# Designing a minibinder against YbaB

The target was the DNA-binding protein YbaB from Actinopolymorpha.

Target sequence: MSTDEYEKLLKAASSQLEAVQAATAKLGSIEGAGETADGRVRVRVISGAVRALEIDPRAMRMASEDLAAAVLEAIQLATDDANRKMAEIFEMVAPGAGASITGLGDPTKASESPDSIQASIDGIIESLQRGFREGL

Starting binder: SEVRVDLEIKENTITITLTVKAFFFNKELKATYKIDKDGLKITWELKDIKTGLSRSKTITIPN

Folding the sequences together gives this model.
Amino acid sequence: MSTDEYEKLLKAASSQLEAVQAATAKLGSIEGAGETADGRVRVRVISGAVRALEIDPRAMRMASEDLAAAVLEAIQLATDDANRKMAEIFEMVAPGAGASITGLGDPTKASESPDSIQASIDGIIESLQRGFREGL
Amino acid sequence: SEVRVDLEIKENTITITLTVKAFFFNKELKATYKIDKDGLKITWELKDIKTGLSRSKTITIPN
């Protein structure tokens, strides 16, 4: 492998490593939120755990079964919100550069899908091709 | 929850692995940068850690 080849390899990998390291900070601060009962039941999920549950006193007029269901639903909503935010960060890192969170992947899915993966790949290809033409 | 970054460096290959394990989110992203006579090959793989299902793609940026 030539010196020029090693420099290309190191440059590309270093740029990705910087993006990955920045993503770890964002992933560590993800917070999901969910609300039910017209905002009278509110849940926050932080770092993969339920960390806050707030019940407005007006919610205490609900039957206990209905309040319990509202709490469970708010937890699910907060978890879904956190999942969406984590998936968006992964999709941003996966394309390598340049693609906006709103323009990548399938925002309705947290699992791997061919269409979401293909969109991420296209962004990576475009970014790397641009970088090679401009600086290499 | 766990967020890890692993880096592996070999003669012509660099591999970067980002792993996230939480109750509701278990994903691994692996990016492999390899240079050979055809150019720079980039492979990425997204894996769901719980199910083992993965998707990957390799592209080559020519010399």

All structures and binding outcomes described here were computed, and no affinity measurements support them.

## Strand 3 and its neighbours

The first trial combined F25Y and K27D in binder strand 3 with K57I in strand 5, and greatly underperformed the starting design in silico. F25 had rested against target M86 and F90, K27 against F90, and K57 against I121. A hydroxyl and a carboxylate may suit the greasy F90 patch poorly, but the variant could not be placed reliably.

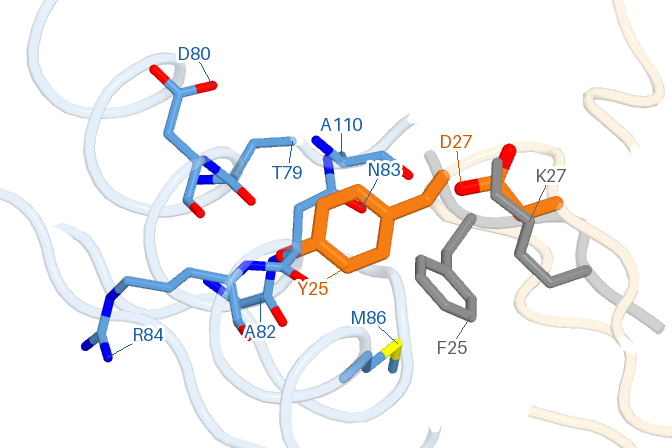
F25Y and K27D on the earlier pose near target N83 and M86, with old side chains gray, new ones orange and target residues blue. Here and below, any dashes link polar atoms that lie close in one sampled model; the text counts only contacts that most of the models share.

The second trial joined F25Y to W44F (strand 4) and I59V (strand 5), and again gave a far poorer predicted binder. The latter two mutations shrank side chains that had met target I121, I124 and I125. No dependable pose emerged, and F25Y, though common to both trials, was never tested alone.

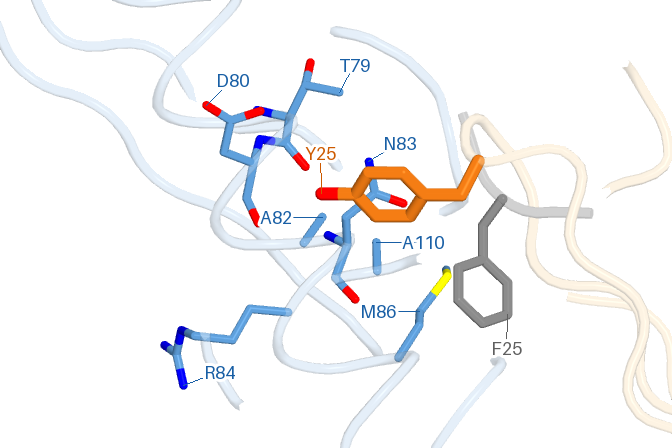
F25Y on the earlier pose, near target A82, N83 and M86.

A31F, alone in strand 3, outperformed the starting design in silico and was kept. Alanine had only grazed target Q16, whereas the ring reached Q16, V20, V93 and A94, probably filling a largely hydrophobic space between two helices. Binder S1 also gained a hydrogen bond to the backbone of target S47, while binder L29 lost target V93.

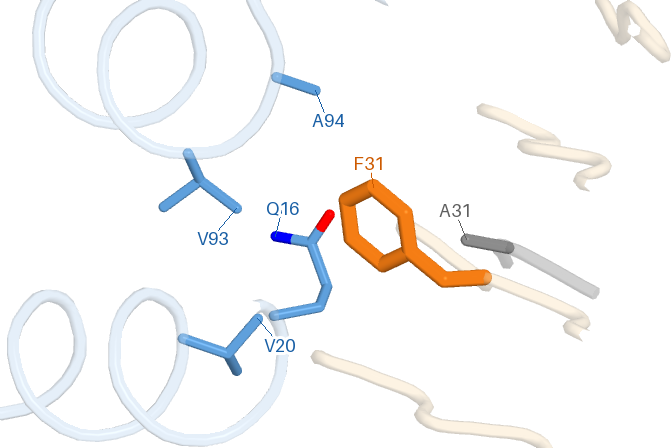
A31F with target Q16, V20, V93 and A94.

With S1D at the N-terminus, F31A and K57Q, the binder became much less likely to bind, by the model, than the best design so far. The mutations removed the new ring and replaced the hydrogen-bonding serine; K57 had by then no stable contact. No credible pose remained. Since F31A alone would merely have restored the starting design, at least one other mutation presumably contributed.

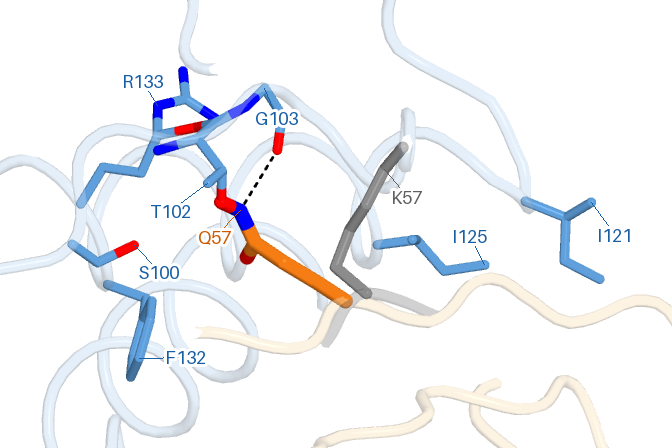
K57Q with target S100, I121 and I125.

V5G (strand 1), L29F (strand 3) and K47W (strand 4) together underperformed severely in silico. V5 had touched target V20, L29 had touched F90, and K47 had brushed L104. Glycine can destabilize a strand and large rings can crowd an interface, but the modelled complex was too uncertain to show either.

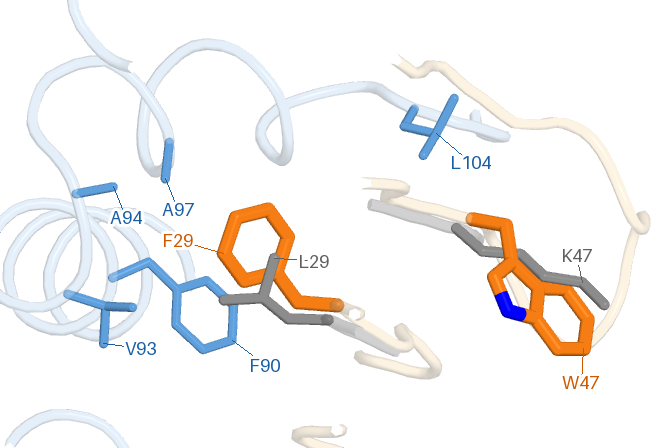
L29F and K47W with target F90, V93, A94 and L104.

## Strand 2 and the adjoining loop

L18K in strand 2, paired with F25V, made a much poorer predicted binder. L18 had sat among target V20, L27 and F90, an unfavourable place for a charge, and F25 had spanned N83, M86, F90 and I101, more than valine could easily cover. Both explanations remained inferences, with no trustworthy pose to examine.

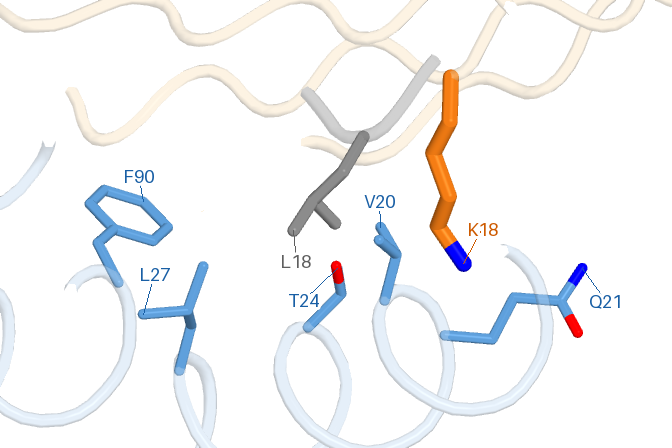
L18K with target V20, T24, L27 and F90.

The next trial combined the loop mutation F23R with F31A, and fell far below the best design so far in silico. F23 had formed a backbone hydrogen bond with target G48, which arginine simply lay against. A31 kept none of the ring's contacts, consistent with the earlier benefit of A31F, although F23R may have added to the loss.

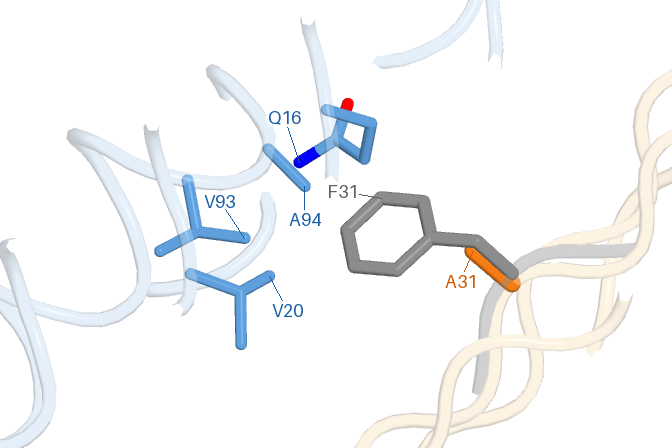
F31A with target Q16, V20, V93 and A94.

I14Q (strand 2) and I35H (strand 3) left the design far less likely to bind, by the model. I14 had lain against target L9, L10 and A13, while glutamine only skimmed M1 and L9. Position 35 kept E5 but lost L9. The pose shifted and binder V5 and I16 lost target V20, suggesting that this end of the interface needed nonpolar anchors.

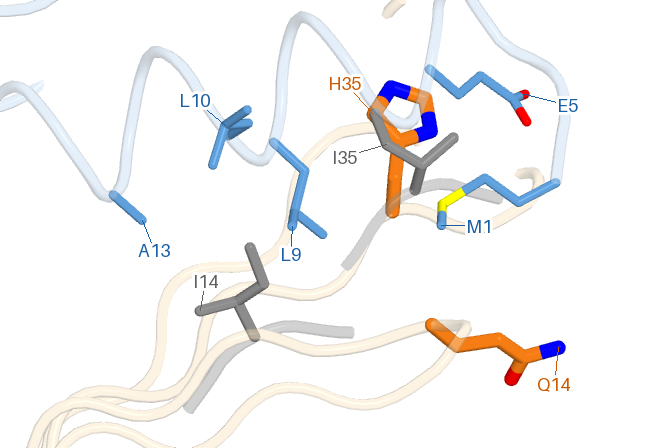
I14Q and I35H with target M1, E5, L9, L10 and A13.

I14Q recurred with L18F and Y33R (strand 3), and the result was another far poorer predicted binder. Besides altering two aliphatic contacts, the trial removed a tyrosine that had covered target A12, A13 and Q16 and hydrogen-bonded to Q16. The variant had no convincing placement, leaving the individual effects unresolved.

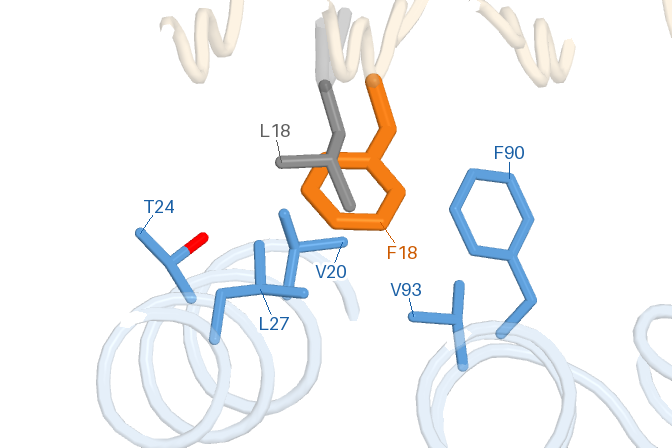
L18F with target V20, L27, F90 and V93.

## Strand 3 along the target helices

K27G on its own underperformed in silico. Lysine had leaned on target F90, probably through its long hydrocarbon stem, and glycine made no lasting contact. Binder L46 also lost F90, and F24 lost target V45. Both the missing side chain and a more flexible strand could have contributed.

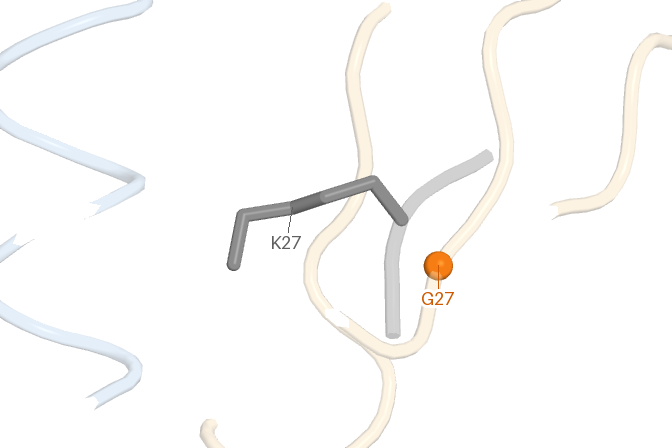
K27G, with the old binder laid onto the new pose and no target residue close enough to be drawn.

A22L (strand 2) with Y33H produced a better predicted binder, and both were carried forward. Alanine had scarcely reached target G48, whereas leucine met G48 and M86. Histidine retained the tyrosine's contacts with target A12, A13 and Q16, without the hydrogen bond. Added nonpolar contact at position 22 was a plausible cause, but neither mutation was isolated.

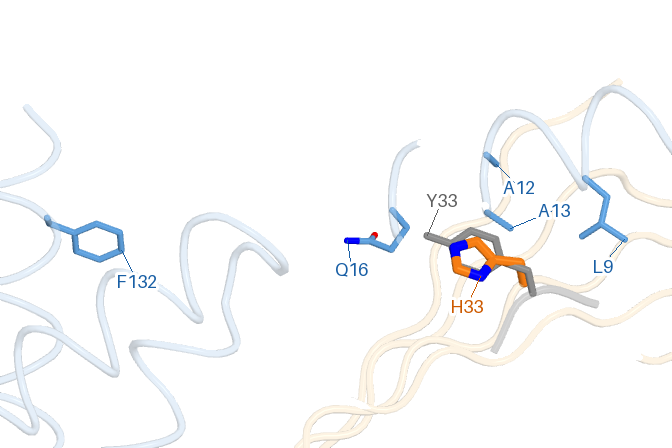
Y33H with target A12, A13 and Q16.

The combination of E11N (in a loop), K27A and K57R was less likely to bind, by the model, than the new best design so far. N11 lost a marginal contact with target M1, and A27 left F90, only brushing L128. R57 formed a salt bridge with target E112, yet this apparently did not compensate. Shortening K27 had again accompanied a decline.

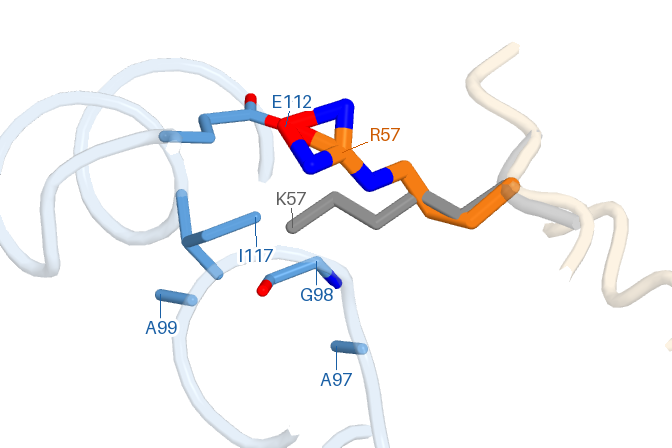
K57R near target E112 and I117, with the old binder laid onto the new pose.

L29Y and L40F (strand 4) underperformed by a wide margin in silico. Position 29 kept target F90 but lost A94, while position 40 exchanged K8 for L9, A12 and L104. Elsewhere, binder I16, L18 and K27 lost target V20, L27 and F90, respectively. The two larger rings may have prevented the sheet from seating closely.

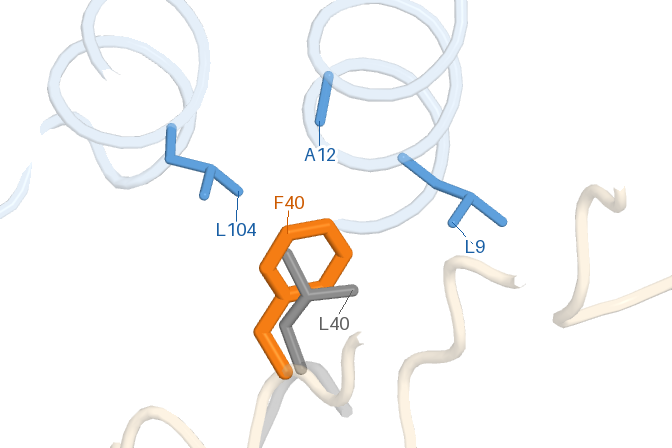
L40F with target L9, A12 and L104, the old binder laid onto the new pose.

## Strand 4 and the surface around target F90

I14F with L46Y (strand 4) yielded a poorer predicted binder. F14 traded target L9 for L10 and kept A13. L46 had nestled among target F90, S100, I101 and L104, but tyrosine held no stable contact, and the pose moved. Its larger, more polar ring may have fitted that site badly.

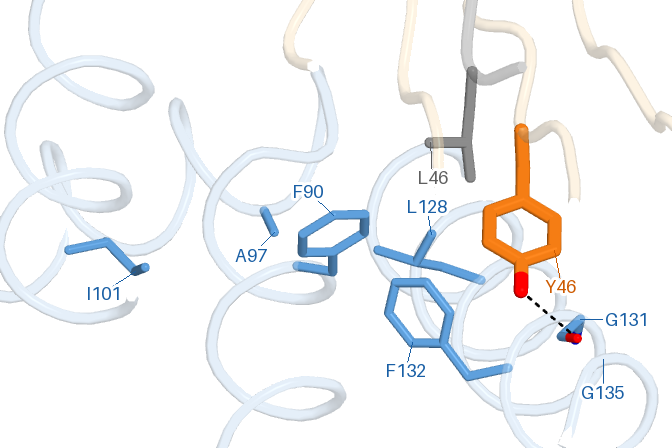
L46Y with target F90, A97, I101 and F132.

After F25M and L29A, the design was much less likely to bind, by the model. Methionine retained target N83 and M86 but not F90 or I101, and alanine retained F90 but not A94. Binder K27 and L46 also lost F90, so the decline probably reflected thinner coverage of this central aromatic residue.

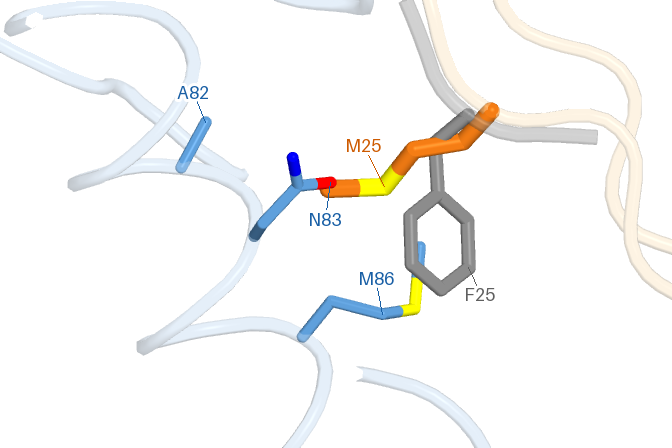
F25M with target A82, N83 and M86, the old binder laid onto the new pose.

L46F and I61T (strand 5) also underperformed in silico. Phenylalanine kept target F90 and I101 but gave up S100 and L104, while position 61 stayed at the fringe of K8. Binder L18 lost target L27 too. Together with L46Y, this suggested that leucine fitted better than a ring, although both trials carried a second mutation.

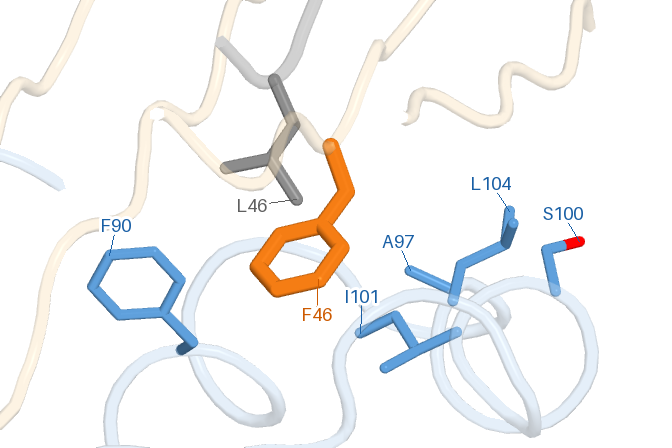
L46F with target F90, S100, I101 and L104.

F23G, W44H and R55I (strand 5) jointly outperformed the best design so far in silico and were retained. Position 23 still only grazed target G48. H44 kept the tryptophan's contact with A94 and added F132, while position 55 left S100 for light contact with I121 and L128. Binder L53 gained target L104, and F24 lost G48. Glycine may have eased the turn, but these modest changes did not clearly explain the gain.

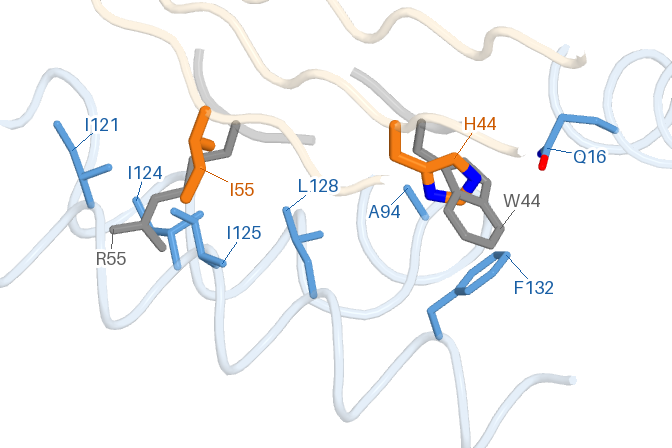
W44H and R55I with target A94, I121, L128 and F132.

L22N with K27F gave a far poorer predicted binder. Asparagine kept target S47 and exchanged M86 for G48. F27 added L104 to the lysine's contacts with F90 and I101, but binder L18 lost F90, and F25 lost both F90 and I101. The ring may have displaced its neighbours, while asparagine offered methionine a less suitable partner.

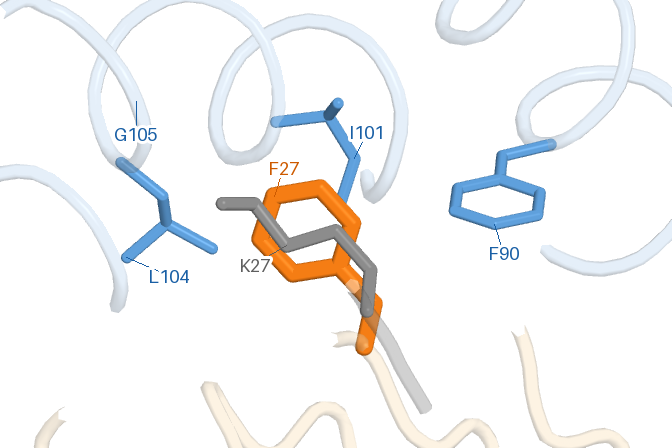
K27F with target F90, I101 and L104.

## The final interface

The best design overall carried A22L, F23G, A31F, Y33H, W44H and R55I. It was a far better predicted binder than the starting design, and its interface was modelled with confidence.

Final binder: SEVRVDLEIKENTITITLTVKLGFFNKELKFTHKIDKDGLKITHELKDIKTGLSISKTITIPN

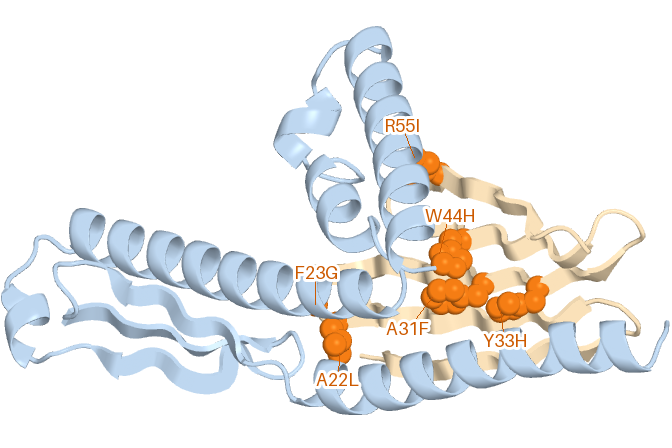
The final complex, with the target pale blue, the binder pale orange and side chains differing from the start as orange spheres.

## What the predictions favored

The predictions favored a mostly hydrophobic sheet face laid across the target's helices. Target F90 was the hub, surrounded by binder L18, V20, F25, K27, L29 and L46. The preferred side chains were leucine at 18, 29 and 46, phenylalanine at 25, and lysine at 27. Phenylalanine at 31, bridging target Q16, V20, V93 and A94, was the only gain traced to a single mutation.

Along the target's N-terminal helix, aliphatic binder residues V3, V5, I14, I16 and I35 supplied much of the contact. Leucine at 22 reached target M86, while histidines at 33 and 44, glycine at 23 and isoleucine at 55 were accepted in combination.

The predictions argued against shortening positions 27 or 31, replacing F25, putting polar side chains at 14, 18 or 22, and introducing rings at 18, 27, 29 or 46. Most of these cautions came from combined mutations, and so were less certain than the lessons of A31F and K27G.